The starting design was an 80-residue minibinder set against a DNA-binding transcriptional regulator of the MarR family. All structures and changes in binding described here were computed, not measured in the lab.

Target sequence: MNETTVIGSTFEISQRILLMLNTLSDMQLDEHQIAAIDFISIYAADFNILDENLHGYGNYRFSEYPARKTLISNALKQLILCRYVTLAANSSGFTYAITDSGKAFIHKIHNNYAKEYAIAVKAVIGQFEGADFKDMYQEIIRIINLSTKEMTLNE

Starting design: SLNGDPFDLIFDVENGTMTLNIDIEEALIGKMSEEDREELRRIIERLQEIVDDPELFDEKGEEFLDLPERLMEIVQKAQQ

This is the structural model for those sequences.
């Protein structure tokens, strides 16, 4: 079992979520919105939002979406335990927000990927008013179905 | 509470404190099974332990992060 690989994957997802919450600090987002925004942001070219995909064009890139729920949930728990993210809950559900400690951590990150991810997040929110999960989910399913049909036809 | 929500929880992890406002109407409690009422009471008591001893979050924070989800499940079941 490779502990470094597992920690690295959780660390990468945790950093993206923190970047997202910092970029969208004026919004209260639930877990489903966070997962959808992240997925669309890293593959924004497939959604005709930006010119390039941050995570490339691998044939199985859309298989990731169903598996993301557990990864996002674990990343959020880790961010809360690190005190970078706080939790609010009410009868409407759970929302997550970045803390001052989380903002301080993100402001130390100075690389092109972080800048491009933040740009993608803003572009996604510009396309999906209010980060409406139903609209984002419908578009994700549409793109996944189109990709599956293309793979079948090209085999 | 003010807008009719059965509960409002804000968990301020930076200070290890929690703002917990639970205002569950007796009619809603009456719709719960005895098992769910007992579990609700235990969840509230357990969450209050973090409020009373913030150092518990540093030691047992993962355990306490599952409680808000279970609280929501009990409340939502009674509301249907």
């Amino acid at each position: 079992m490779n502990e470094t690989t597992v920690i690295g994957s959780t660390f990468e997802i945790s950093q993206r979520i923190l970047l997202m919450l910092n970029t969208l600090s004026d919004m209260q987002l639930d877990e489903h919105q966070i997962a959808a925004i992240d997925f669309i942001s890293i593959y924004a070219a497939d959604f005709n939002i930006l010119d390039e995909n941050l995570h490339g064009y691998g044939n199985y890139r859309f298989s990731e979406y169903p598996a993301r729920k557990t990864l996002i949930s674990n990343a959020l728990k880790q961010l809360i335990l690190c005190r970078y993210v706080t939790l609010a809950a009410n009868s409407s559900g759970f929302t997550y927000a970045i803390t001052d400690s989380g903002k301080a951590f993100i402001h130390k990150i100075h690389n092109n990927y972080a800048k491009e991810y933040a740009i993608a997040v803003k572009a996604v929110i510009g396309q999906f008013e209010g980060a409406d999960f139903k609209d984002m989910y419908q578009e994700i399913i549409r793109i996944i179905n189109l990709s599956t049909k293309e793979m079948t036809l090209n085999e | 509470s003010l807008n009719g929500d059965p509960f409002d929880l804000i968990f301020d992890v930076e200070n290890g404190t929690m703002t917990l406002n639970i205002d569950i109407e007796e009619a809603l409690i009456g719709k719960m099974s005895e098992e769910d009422r007992e579990e609700l009471r235990r969840i509230i008591e357990r969450l209050q332990e973090i409020v009373d001893d913030p150092e518990l979050f540093d030691e047992k924070g993962e355990e306490f992060l599952d409680l808000p989800e279970r609280l929501m499940e009990i409340v939502q079941k009674a509301q249907q």

The binder's first strand lay along a target strand, with backbone hydrogen bonds from binder L9 and F11 to target A89 and L87. Its third helix ran alongside, placing F57 and L65 against a target helix, P68 and M72 against target F94, and D58 and D66 in salt bridges with target R83 and K77, respectively. Each round altered the best design so far, called the parent.

## Round 1: N21D

With N21D, computed binding went up sharply. Binder position 21, on the second strand, had no lasting contact with the target as either asparagine or aspartate. Elsewhere, binder L9 stopped packing against target A89, and binder E14 lost its hydrogen bond to the backbone of target S101. These contacts do not explain the gain. The variant became the parent.

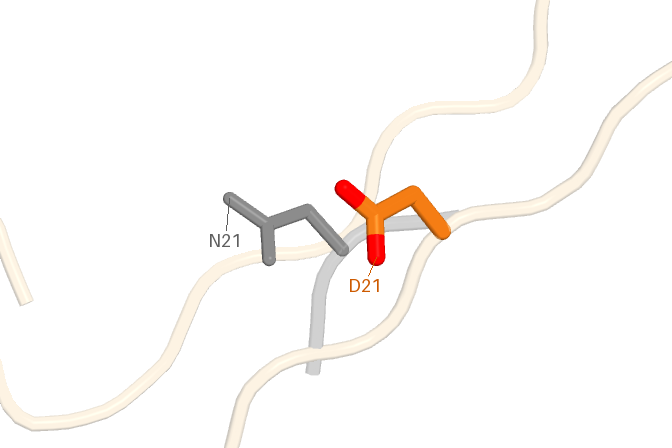
N21D, with the old side chain in gray and the new in orange; target residues, blue in the close-ups, are too distant to appear here. These views use one predicted model apiece and draw its polar contacts as dashes; the text counts only contacts that most of the models share.

## Round 2: F7W/V13F

The pair F7W/V13F ranked far worse than the parent. Both replacements enlarged side chains on the binder's first strand. W7 kept the phenylalanine's contacts with target A89 and N90 and added S91, while F13 reached target I80 as well as R83. However, binder D5 lost its hydrogen bond to the backbone of target S91, and binder F57 and M72 lost contact with target R83 and N90, respectively. The extra bulk may have unsettled neighboring contacts, though neither replacement can be blamed individually.

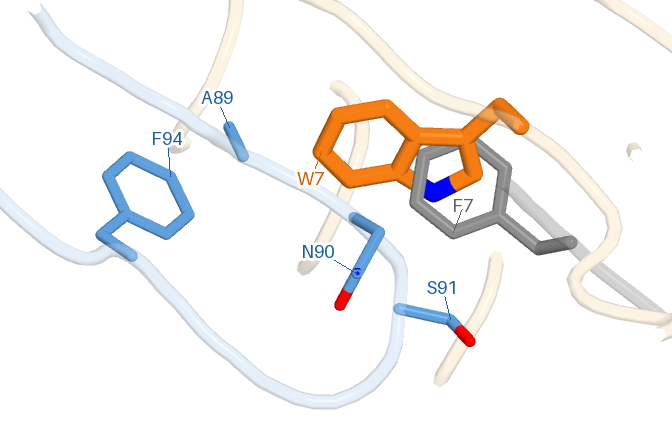
F7W beside target A89, N90, S91 and F94.

## Round 3: M18P

M18P left predicted affinity essentially unchanged. The methionine, on the binder's second strand, had only grazed target R83, and the proline made no consistent contact. Binder D5 and E14 picked up packing against target N90 and D100. Position 18 seemed to contribute little, and the parent was kept.

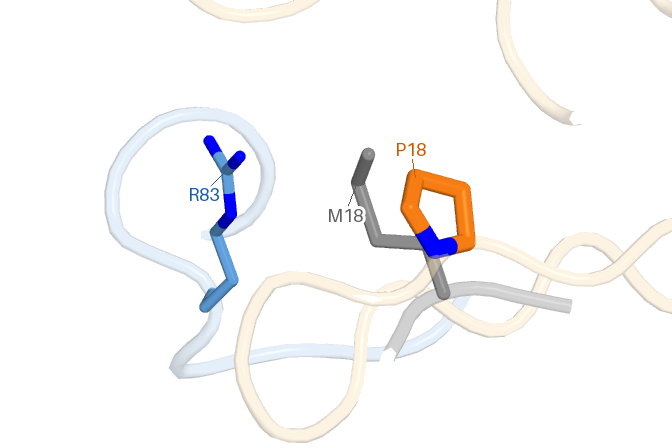
M18P near target R83.

## Round 4: F11Y

F11Y was expected to reduce affinity greatly. In the parent, binder F11 packed against target I80 while its backbone paired with target L87. The variant could not be placed reliably on the target, so its contacts are unknown. Tyrosine adds only a hydroxyl, but burying that group without a partner is costly, and this nonpolar site may have offered none.

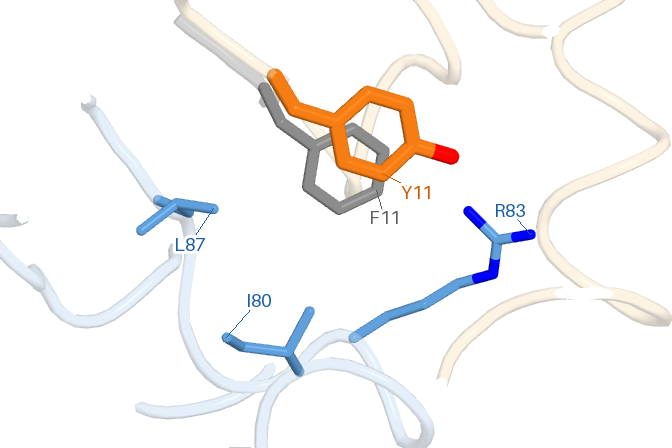
F11Y among target I80, R83 and L87.

## Round 5: L65Q

Computed binding fell steeply with L65Q. From the binder's third helix, the leucine had rested on target K77, I80 and L81, a surface of hydrophobic side chains and, presumably, the lysine's aliphatic stem. No dependable binding mode emerged with glutamine, whose polar amide was probably a poor match for that patch.

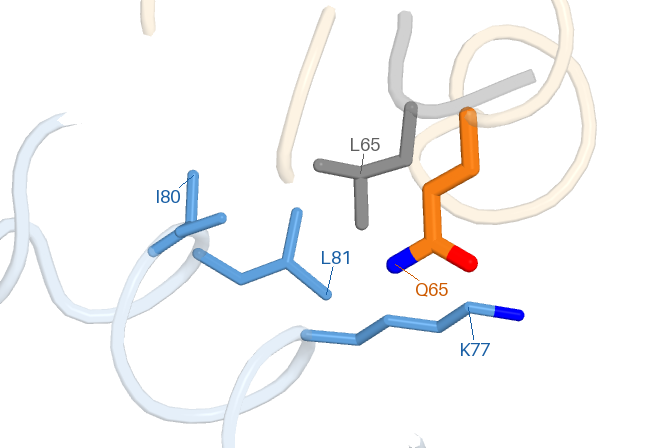
L65Q beside target K77, I80 and L81.

## Round 6: D58Y

Predicted affinity was much lower for D58Y. The aspartate, also on the binder's third helix, had formed a salt bridge with target R83, and the variant's position on the target was uncertain. Tyrosine removed the complementary charge and added a large ring, either of which could account for the loss.

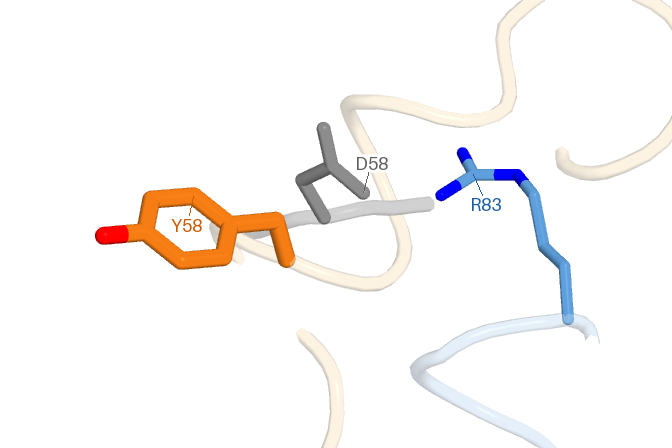
D58Y next to target R83.

## Round 7: F7I/K31N

F7I/K31N ranked far below the parent. Binder F7 had lain against target A89 and N90, whereas K31, on the binder's first helix, had no stable target contact. The variant yielded no trustworthy complex. Exchanging a flat ring for a smaller, branched side chain at the interface is the likelier cause, but the two replacements were not separated.

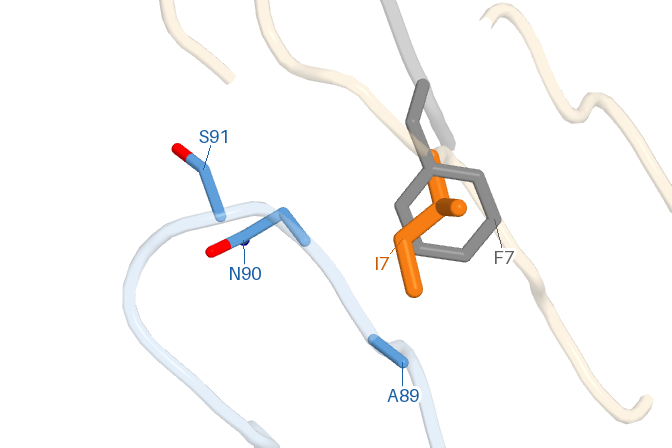
F7I beside target A89, N90 and S91.

## Round 8: M72L/Q76R

Together, M72L/Q76R were expected to enhance affinity. Both lay on the binder's third helix, facing a turn between target strands. M72 had touched target N90, S91, G93 and F94, and the leucine retained only S91 and F94. Q76 had hydrogen-bonded to the backbone of target S91, and the arginine reached that of S92 too. Binder D5 also gained packing against target N90, and binder Q79 a hydrogen bond to target S91.

Arginine's length and multiple donors suit the exposed carbonyls of a turn, while leucine preserves hydrophobic contact with less flexibility than methionine. Either could have helped, and both were carried into the new parent.

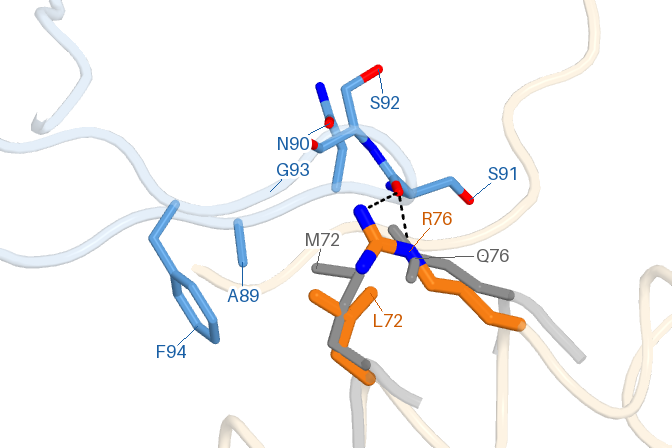
M72L/Q76R along target A89, N90, S91, S92, G93 and F94.

## Round 9: P68A/L72N

With P68A/L72N, computed binding dropped a long way. Binder P68 had packed against target L87 and F94, and binder L72 against target S91 and F94. The variant found no convincing placement. One replacement shrank a side chain and the other made one polar, so together they probably stripped much of the hydrophobic cover from target F94.

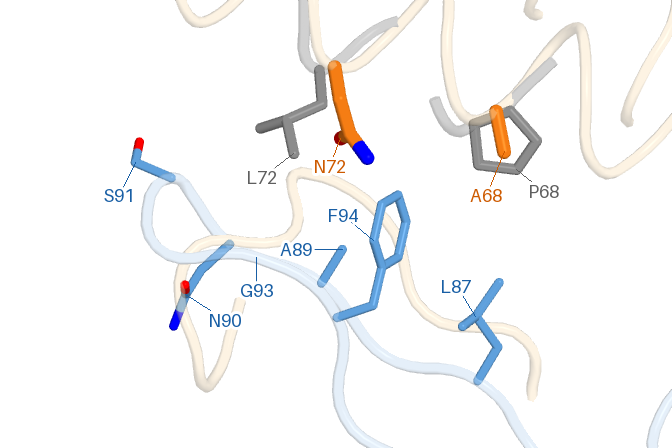
P68A/L72N near target L87, A89, N90, S91, G93 and F94.

## Round 10: R76E

R76E gave a far lower predicted affinity. The arginine's hydrogen bonds to the backbone of target S91 and S92 disappeared, and the glutamate made no lasting contact. New packing of binder D12 on target T86 and binder L72 on target G93 did not compensate. Glutamine and arginine can both donate hydrogen bonds to backbone carbonyls, whereas a carboxylate cannot, which plausibly explains the result.

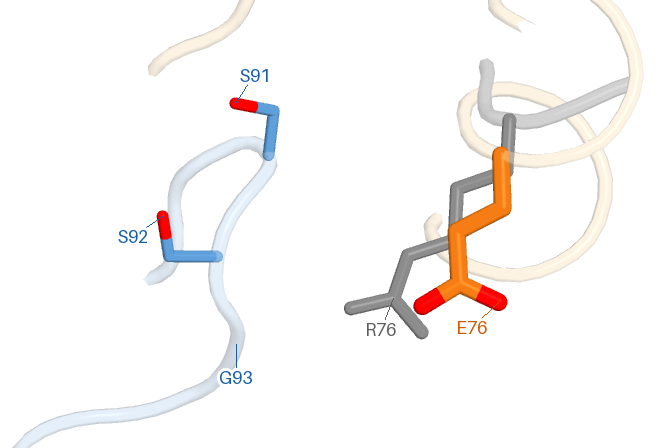
R76E facing target S91, S92 and G93.

## Round 11: Q79L

Q79L ranked better than the parent. Near the end of the binder's third helix, the glutamine had hydrogen-bonded to target S91, which the leucine merely brushed. Binder D12 gained packing against target T86. The contacts offer no clear explanation, although an exposed hydrogen bond is often worth little and leucine may have steadied the helix. The replacement joined the parent.

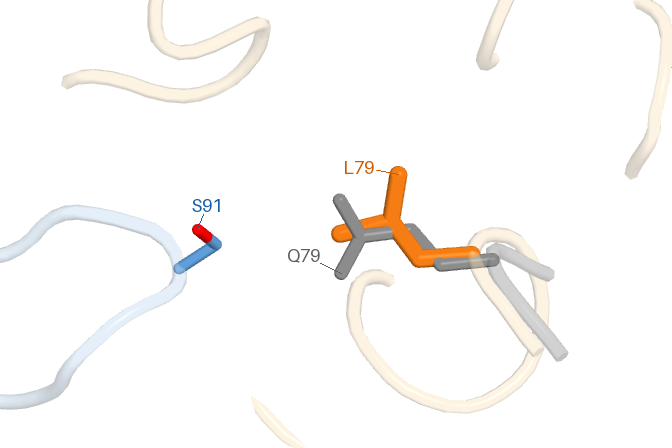
Q79L near target S91.

## Round 12: P68L

Computed binding held about level with P68L. Like the proline, the leucine packed against target L87 and F94. The binder's first strand adjusted: F11 lost contact with target I80, D12 lost target T86, and V13 moved from target R83 to T86. The site apparently accepted a larger hydrophobic residue without benefit, and proline was retained.

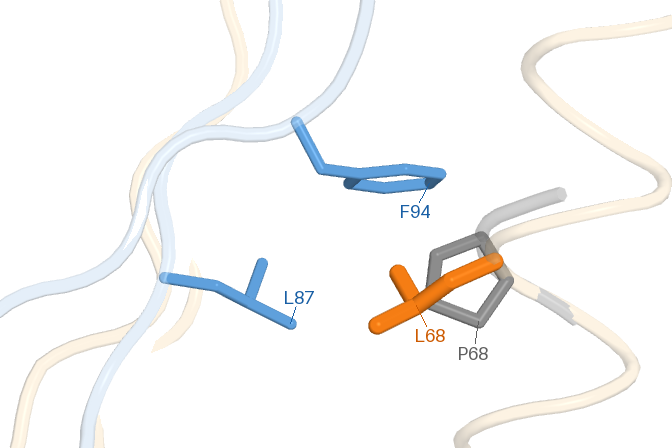
P68L against target L87 and F94.

## Round 13: F7Q

A large reduction in affinity was expected from F7Q. The binder's phenylalanine had covered target A89 and N90, and without it the arrangement of the complex was unreliable. Glutamine probably could not supply the same broad, nonpolar face. The earlier paired variants carrying tryptophan or isoleucine here had also fared badly, consistent with a need for phenylalanine's size and shape.

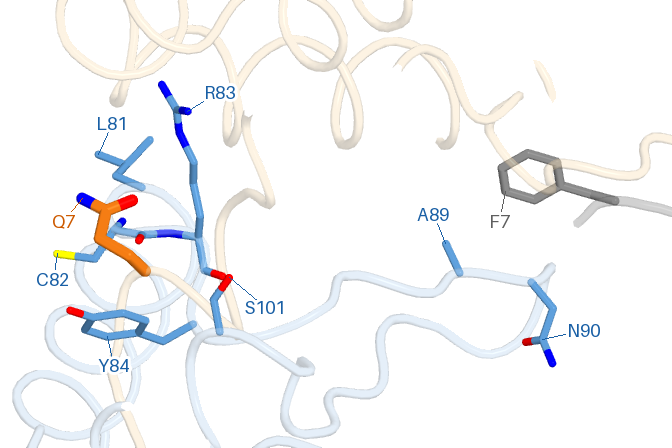
F7Q with target L81, C82, R83, Y84, A89, N90 and S101.

## Round 14: R76F

R76F sent computed binding sharply down. Binder R76 had hydrogen-bonded to the backbone of target S91 and S92, and the variant did not settle into a credible pose. Phenylalanine, like glutamate, has no side-chain donor. Its result suggested that the earlier loss reflected missing hydrogen bonds and not just a negative charge.

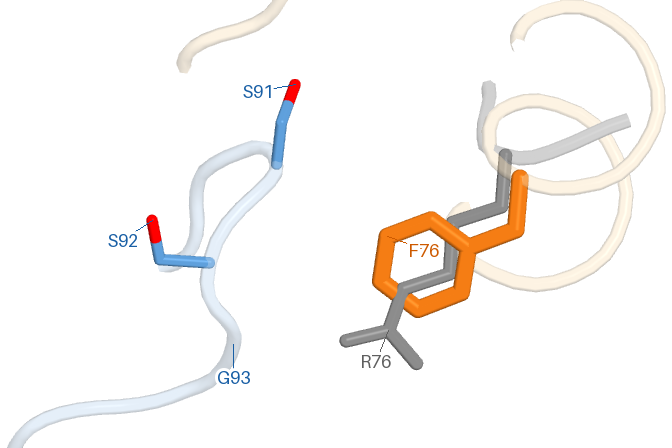
R76F facing target S91, S92 and G93.

## Round 15: P68Q

Predicted affinity was far lower with P68Q. The binder's contact with target L87 and F94 could no longer be assessed, because the modelled complex was too uncertain. Since the similarly sized leucine had been tolerated, polarity was a more likely problem than bulk or the loss of proline's ring.

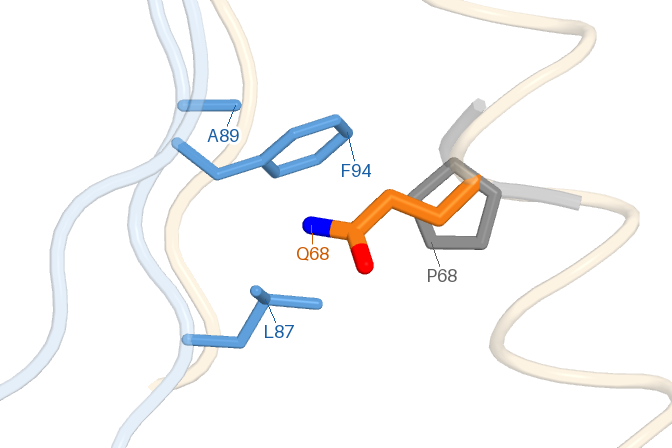
P68Q beside target L87, A89 and F94.

## Round 16: L9Y/R76E

The combination L9Y/R76E ranked much worse and had no well-defined placement. In the parent, binder L9 paired through its backbone with target A89, and binder R76 bonded to the target's S91–S92 turn. R76E alone had already caused a large predicted loss, so this round revealed little about tyrosine at position 9.

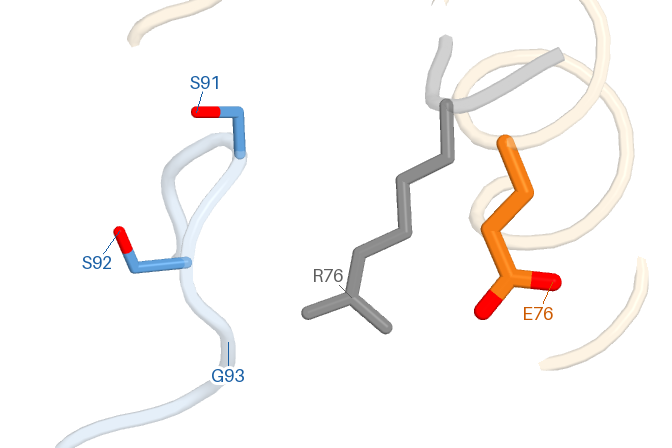
R76E, from the L9Y/R76E variant, facing target S91, S92 and G93.

## The final design and its interface

The best design was the one from round 11, carrying N21D/M72L/Q76R/Q79L. It ranked far better than the start, and its interface was predicted with confidence.

Final design: SLNGDPFDLIFDVENGTMTLDIDIEEALIGKMSEEDREELRRIIERLQEIVDDPELFDEKGEEFLDLPERLLEIVRKALQ

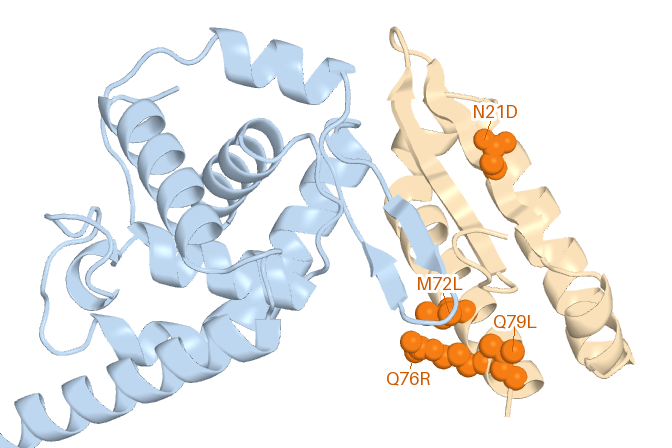
The whole final complex, with the target in pale blue, the binder in pale orange and the side chains that differ from the start as orange spheres.

The predictions favored a binder that paired the backbone of its positions 9 and 11 with target A89 and L87 and flanked that pairing with nonpolar side chains. These were phenylalanine at 7 over target A89 and N90, phenylalanine at 11 against target I80 and L87, and leucine at 65 on target K77, I80 and L81. Target F94 was well served by proline or leucine at binder position 68, together with leucine at 72.

The favored polar contacts were an aspartate at binder position 58, opposite target R83, and a hydrogen-bond donor such as arginine at 76, facing the backbone of target S91 and S92. Binder D21 and L79 also raised predicted affinity, for reasons the contacts left open. The predictions argued against polar groups at binder positions 7, 11, 65 and 68, against enlarging 7 and 13 together, and against giving up the acid at 58 or the donor at 76.